Side-chain replacements in a minibinder against a DUF1931 domain-containing protein

The binder covered a surface of a bacterial DUF1931 domain-containing protein made up of the end of one helix, a proline-rich loop and the start of the next helix. The binder itself had 94 residues and faced this surface with its first two helices. All the structures and binding effects described here came from computation rather than experiment.

Target sequence: MAVVGFHHLEELFRRGASLDIKKGHAKEVTDIVEQKLYDLLLMGQKAAKYNNRDVIWKYDLPITKGLEETINEFKKLEQEIELKDILERLATYPPLLELEAELEKSLPEIVGGLTLVLARIMKKLDEENRSVTHELIEKAKSVMDLTL

Starting binder: SEEARRKAERELRERLTNLEKAFLADLRRYREEKEREGGEGAEEKYREAVAELHERSIKKAEIIAKVQYKKGAEGAEEAYKRFIEKLKEEVAKQ

Computed backbone of the complex, before any changes:
């Protein structure tokens, strides 16, 4: 199971970045988003542990203004990403501290925002292109790795 | 492999331990909030918060057991059952 189902992924790419993504590229994209979510939570864990807390709070995550704004745009698209699927994927990574309840409930919108960020980076890398390719995905991942 | 199985079992125990610690910490926090606020409204809020916490914790434990079993944790179902019983006992004390 992926953090974002293909139908939601396709809609996000089309409505959020004017990109057409084929099912054959879905795993590459959702794997990137999944890893970035874990990276945010891992940084949040470091902050929580530094402050002697056993639970990760939303304010522990290094969410930039840009990501926060993109999350708000995701919400307007009204896509229902499944929390259960996200939790199943996170359980495949090295264990983390537990997430505070409101942070946990926010995971779908954080995943949606990260997906939109990745899609919009792809669009910026080639504004005239509508097709998602392996090479475009890898370039966008490299850009995203510099800041997120 | 035997090493992968042992790792999956260690991760299973770590995840369930973290979940239990968070569950008990939340119970304590909710009880302190109830005592601070007082009254029938606070008691009702407490019972609702505990019920929601219990249900959410059970669902998360099920996910953990499922994933760790696939990784090779052969004892995942038994660990899940013991975890569920422990949570039931803690809720019953409330």
């Amino acid at each position: 199971m992926a953090v974002v189902g293909f139908h939601h992924l396709e809609e996000l790419f089309r409505r959020g970045a004017s990109l057409d993504i084929k099912k054959g590229h879905a795993k590459e994209v959702t794997d990137i988003v999944e890893q970035k979510l874990y990276d945010l939570l891992l940084m949040g864990q470091k902050a929580a542990k530094y402050n002697n807390r056993d639970v990760i709070w939303k304010y522990d995550l290094p969410i930039t203004k840009g990501l926060e704004e993109t999350i708000n745009e995701f919400k307007k698209l009204e896509q229902e990403i499944e929390l259960k699927d996200i939790l199943e994927r996170l359980a495949t990574y090295p264990p983390l501290l537990e997430l505070e309840a409101e942070l946990e409930k926010s995971l779908p919108e954080i995943v949606g925002g990260l997906t939109l960020v990745l899609a919009r980076i792809m669009k910026k890398l080639d504004e005239e292109n509508r097709s998602v390719t392996h090479e475009l995905i890898e370039k966008a991942k490299s850009v995203m790795d510099l800041t997120l | 492999s035997e090493e992968a199985r042992r790792k999956a079992e260690r991760e299973l125990r770590e995840r369930l331990t973290n979940l239990e610690k968070a569950f008990l910490a939340d119970l304590r926090r909710y009880r302190e909030e109830k005592e601070r606020e007082g009254g029938e409204g606070a008691e009702e809020k407490y019972r609702e918060a505990v019920a929601e916490l219990h249900e959410r914790s059970i669902k998360k434990a099920e996910i953990i057991a499922k994933v760790q079993y696939k990784k090779g944790a052969e004892g995942a179902e038994e660990a899940y059952k013991r975890f569920i019983e422990k949570l039931k006992e803690e809720v019953a004390k409330q």

In the starting model, binder helix 1 followed the loop, with Glu11, Glu14 and Arg15 gathered around target Pro95. Helix 2 laid Ile63 and Val67 against the target helix and reached two target glutamates with Lys60. Each round was built on, and compared with, the best design so far, which I call the reference.

The first round, K60L+I63V, was expected to hurt badly. Binder Lys60 had formed salt bridges with target Glu98 and Glu104, while binder Ile63 had rested on target Leu87 and Glu88. The variant could not be placed reliably on the target, so there were no new contacts to inspect. Leucine carries no charge to pair with the acids, and valine has less nonpolar surface than isoleucine. Either loss could have been responsible.

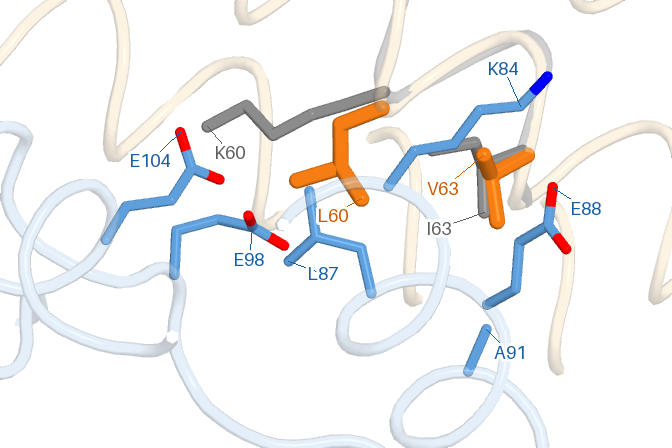
K60L+I63V, with old side chains in gray, new ones in orange and target residues, including Leu87, Glu88, Glu98 and Glu104, in blue. Throughout, dashed lines are the polar contacts of just the one model drawn; the text counts only contacts that most of the models share.

E14K, on helix 1, was also expected to hurt. Glutamate and lysine both lay against target Pro95, so the contacts did not explain the drop. Each has methylene groups that can cover a proline ring, which left the reversed charge as one possible cause.

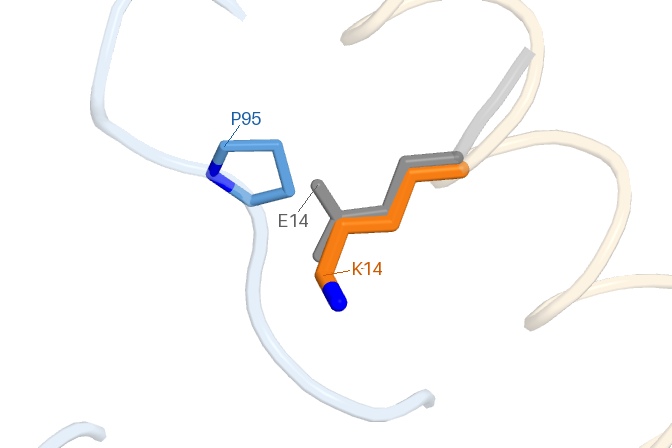
E14K beside target Pro95.

For K21E, the expectation was again that it would hurt. Lys21 on binder helix 1 had only grazed target Asp54, and the glutamate made no lasting contact. Elsewhere, binder Lys71 lost its hydrogen bond to the backbone of target Thr92. Putting an acid near an aspartate may have turned a weak attraction into repulsion.

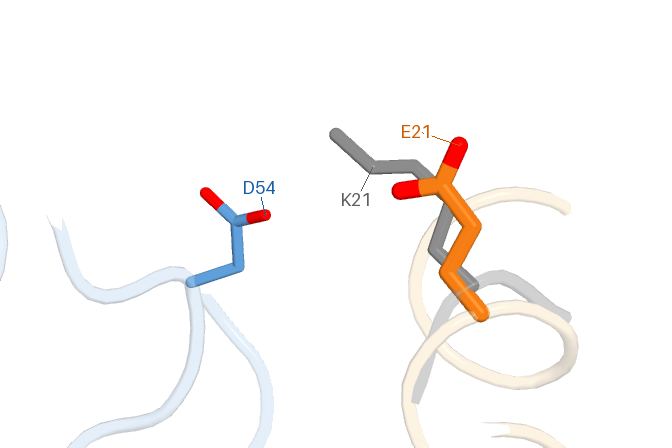
K21E with target Asp54.

K66R, on helix 2, was expected to make little difference. Binder Lys66 had sat near the like charge of target Lys84. Arginine added a salt bridge to target Glu88 but remained close to that lysine. The new pair apparently offered little net benefit, as often happens when salt bridges compete with water.

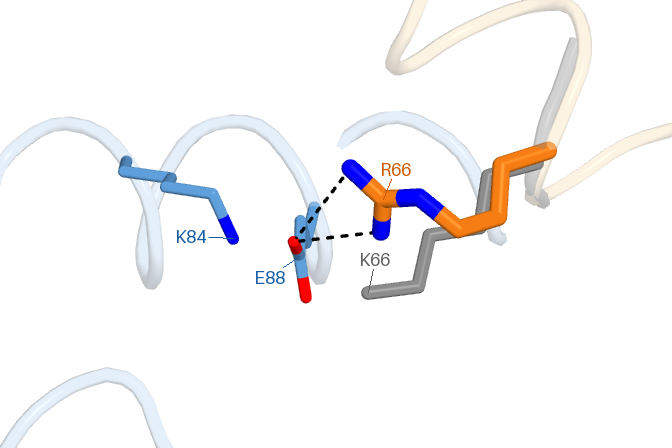
K66R with target Lys84 and Glu88.

Next came K45E, expected neither to help nor to hurt. Neither side chain at this helix 2 position held a contact with the target, which probably explained why even a charge reversal was tolerated.

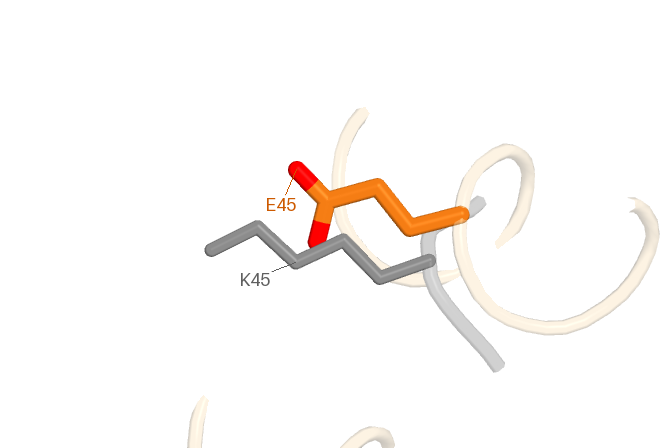
K45E, with no target residue near enough to be drawn.

N18Y was expected to hurt. Asn18 on binder helix 1 had hydrogen-bonded to the backbone of target Leu96, whereas tyrosine leaned on target Leu96 and Leu97 without that bond. Loops often leave backbone groups free for a partner, and a short amide seemed to suit this one better than a large ring did.

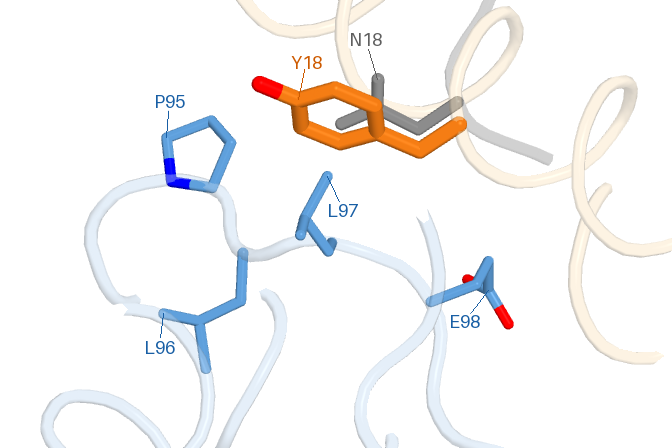
N18Y along the target loop from Pro95 to Glu98.

E11D, which shortened an acid on helix 1 by one methylene, was expected to help. Aspartate stayed against target Pro95, as glutamate had. The visible change was on helix 2, where binder Gln68 gained a hydrogen bond to the backbone of target Ala91 and binder Lys71 lost one. The binder may have settled a little differently, but the local contacts gave no clear reason for the gain. This variant became the reference.

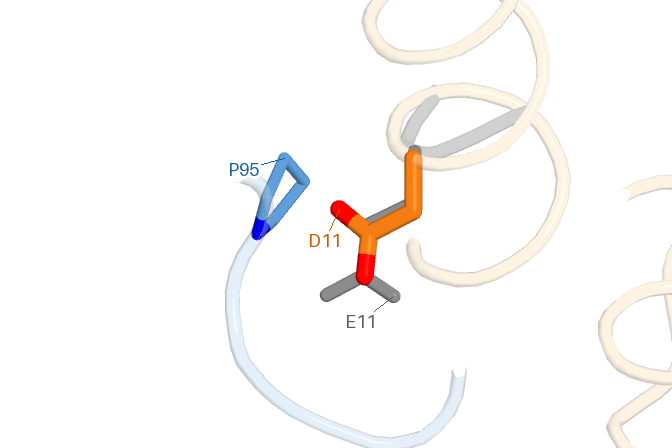
E11D beside target Pro95.

Trimming helix 2 with V67A was expected to hurt. Binder Val67 had covered target Ala91 and Thr92, while alanine reached only the first of them. The branched side chain probably filled space at the end of the target helix that a lone methyl group could not.

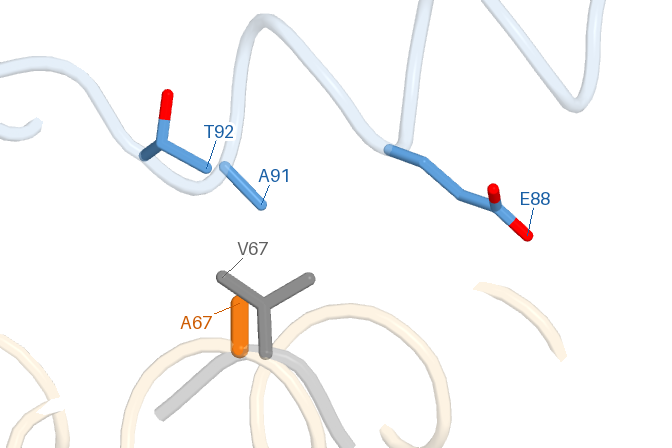
V67A with target Glu88, Ala91 and Thr92.

From E52D, no real change was expected. Glu52 on binder helix 2 had merely brushed target Lys105, and the shorter aspartate had no stable partner. Although the original charges were complementary, so marginal a contact seemed to be worth little.

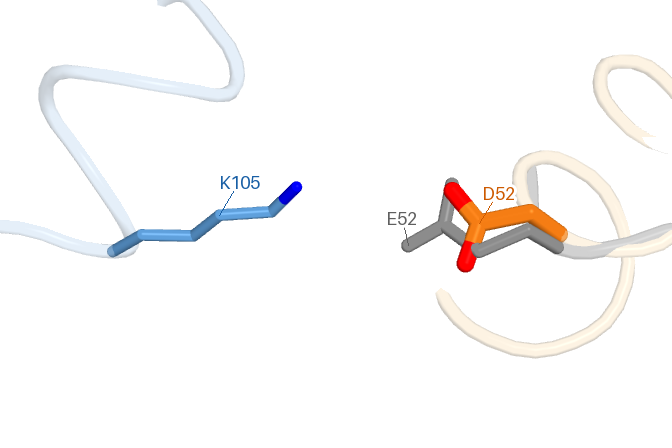
E52D with target Lys105.

E14N was expected to hurt a great deal. Asparagine still sat against target Pro95, so the contacts again left the result unexplained. Both this replacement and E14K removed a negative charge, which suggested that the acid mattered. Asparagine is also shorter and a poorer helix former than glutamate or lysine, which might have added to the cost.

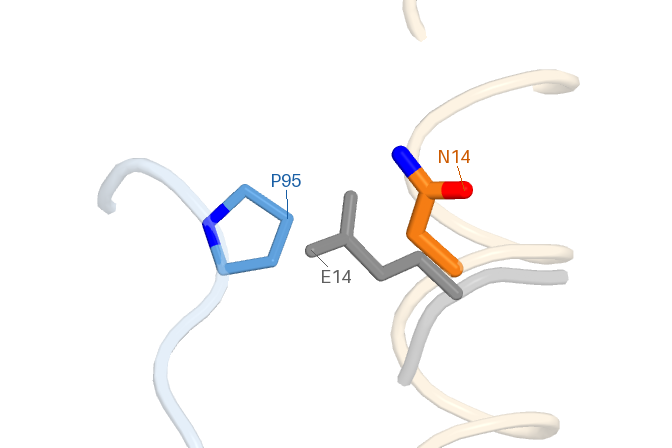
E14N beside target Pro95.

The pair K60G+K71R was expected to hurt severely. In the reference, binder Lys60 bridged target Glu98 and Glu104, and binder Lys71 bonded to the backbone of target Thr92. The variant gave no trustworthy arrangement of the complex. Glycine removes the charge and tends to loosen a helix, making it the likelier cause, but the round did not separate it from K71R.

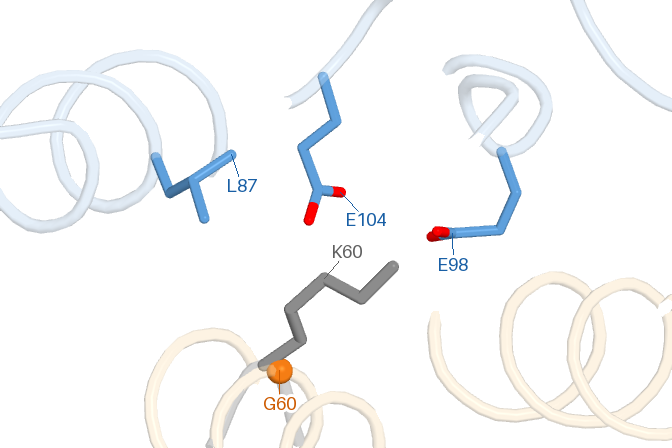
K60G, with the variant laid onto the earlier design's pose, near target Leu87, Glu98 and Glu104.

E52K was expected to leave binding about where it was. The faint contact with target Lys105 disappeared. Meanwhile binder Arg56 picked up a hydrogen bond to the backbone of target Leu99, contact with target Ala101 and a salt bridge to target Glu104. These additions brought no clear predicted advantage, so the reference kept Glu52.

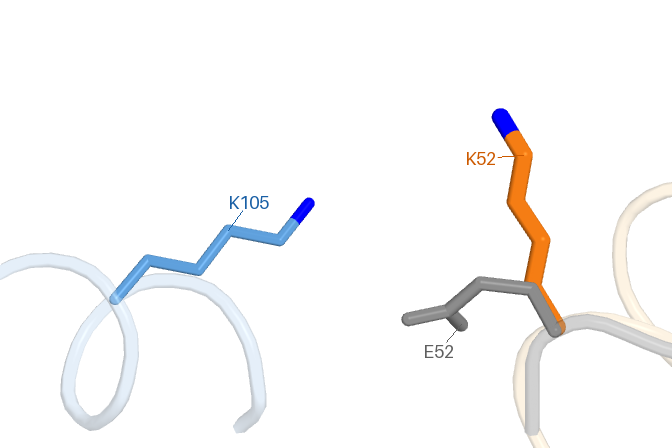
E52K with target Lys105.

With I64Y, the prediction was that it would help. Ile64 on binder helix 2 had made no persistent contact, but tyrosine reached target Ala91 and Glu98 and hydrogen-bonded to the latter. Binder Arg15 also moved one backbone hydrogen bond from target Ala91 to Leu90. A ring tipped with a hydroxyl plausibly suited this spot because it could span the gap and then donate a bond to the carboxylate. The replacement joined E11D in the reference.

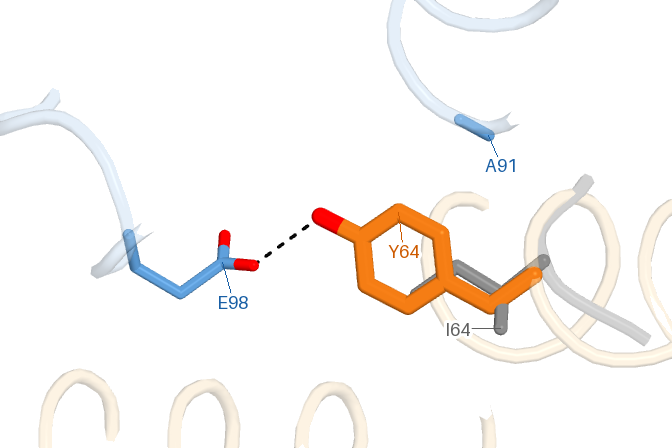
I64Y with target Ala91 and Glu98.

A25L+Q68A was expected to help as well. On binder helix 1, leucine made glancing contact with target Asp54 and Val55, where alanine had held none. On helix 2, the loss of Gln68 removed its bond to the backbone of target Ala91. Binder Arg15 switched back from target Leu90 to Ala91, binder Lys60 gained contact with target Leu87, and binder Tyr64 lost contact with target Ala91. The benefit could have come from this rearrangement or from the strong helix preference of the new residues, and neither replacement could be credited alone. Both were carried forward.

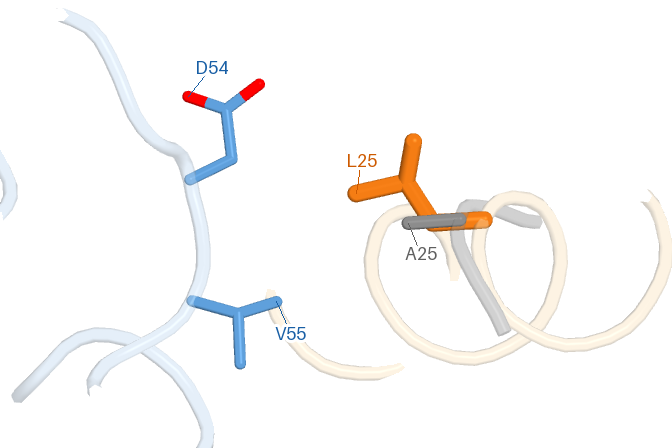
A25L with target Asp54 and Val55.

R15G+K60I was expected to hurt heavily. Binder Arg15 had bonded to the backbone of target Ala91 and Tyr93 while lying against Ala91 and Pro95, and glycine managed only a passing touch with target Glu98. Isoleucine at binder position 60 scarcely reached target Glu98 and Glu104 and could not form salt bridges. Binder Lys71 also stopped resting on target Thr92. New salt bridges from binder Glu52 to target Lys105 and from binder Arg56 to target Glu104 did not make up the difference. Since both helices lost contacts together, the share due to each replacement remained unknown.

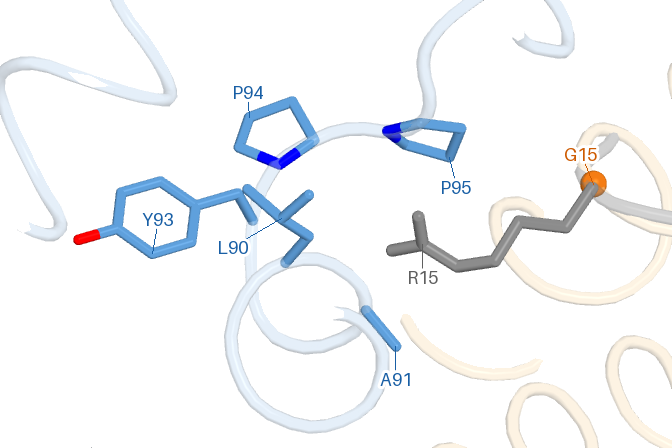
R15G with target Leu90, Ala91, Tyr93, Pro94 and Pro95.

R15K+A22F, too, was expected to hurt greatly. Lysine kept the backbone bonds to target Ala91 and Tyr93 and the contact with Pro95, but no longer nestled against Ala91. Phenylalanine at binder position 22 retained alanine's contact with target Glu98 and added target Val55, while binder Lys60 lost target Leu87. The ring may have crowded the interface, or lysine may have filled its site less well than arginine. Either way, keeping those hydrogen bonds was not enough.

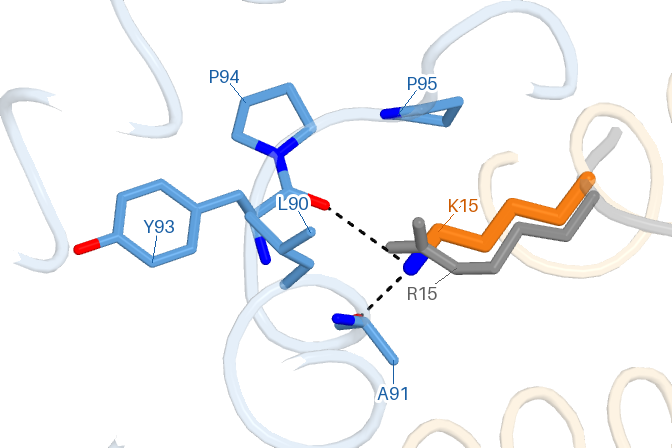
R15K with target Leu90, Ala91 and Tyr93 through Pro95.

R15W was expected to be roughly neutral. Tryptophan gave up arginine's backbone bonds but spread across target Leu90, Ala91, Pro95 and Leu96, and binder Tyr64 regained contact with target Ala91. Broader nonpolar contact seemed to offset the lost bonds, suggesting that the site could accept large side chains of quite different chemistry. The reference kept arginine.

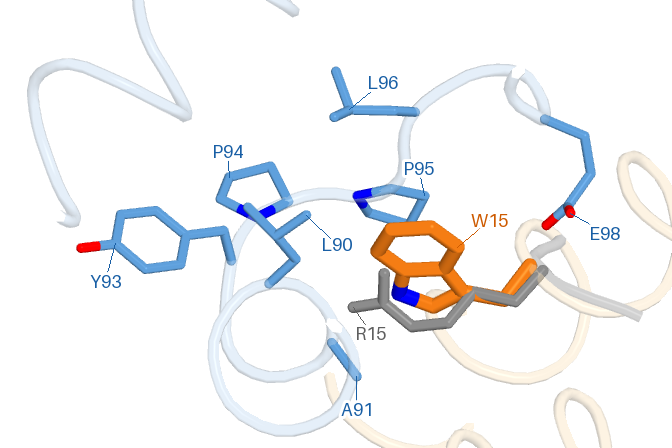
R15W among target residues including Leu90, Ala91, Pro95 and Leu96.

The best design overall was E11D+A25L+I64Y+Q68A. Together these replacements were expected to help greatly relative to the start, and the interface was modelled with confidence.

Final binder: SEEARRKAERDLRERLTNLEKAFLLDLRRYREEKEREGGEGAEEKYREAVAELHERSIKKAEIYAKVAYKKGAEGAEEAYKRFIEKLKEEVAKQ

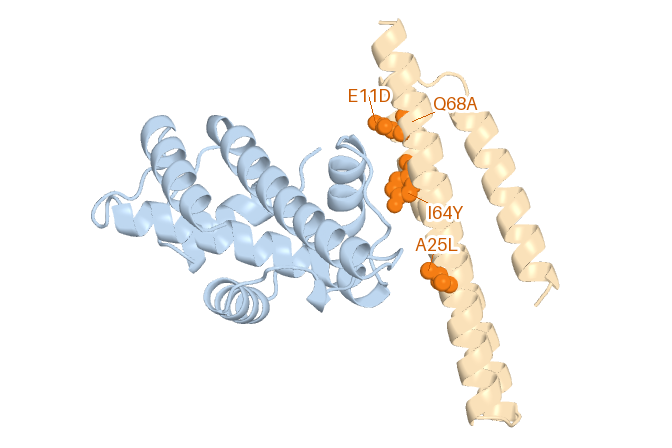
The whole final complex, with the target in pale blue, the binder in pale orange and side chains that differ from the start as orange spheres.

On binder helix 1, the predictions favored a close fit to the target loop. That meant aspartate at 11 and glutamate at 14 beside target Pro95, a short hydrogen-bonding amide at 18 for the backbone of target Leu96, and a large side chain at 15, arginine or tryptophan, covering target Ala91 and Pro95. Binder Leu19 and Ala22 lay against target Glu98. Leucine at 25 was favored in company with alanine at 68.

On helix 2, they favored lysine at 60 for target Glu98 and Glu104, although that position was only ever changed alongside another, and tyrosine at 64 as a further partner for target Glu98. Branched nonpolar residues at 63 and 67 covered the target helix, with binder Lys71 bonding to the backbone of target Thr92. The replacements tried at binder positions 45, 52 and 66 mattered little. The predictions argued against losing the acid at 14, placing one at 21, putting a bulky ring at 18 or shrinking 67, and, less certainly, against removing the charge at 60 or enlarging 22.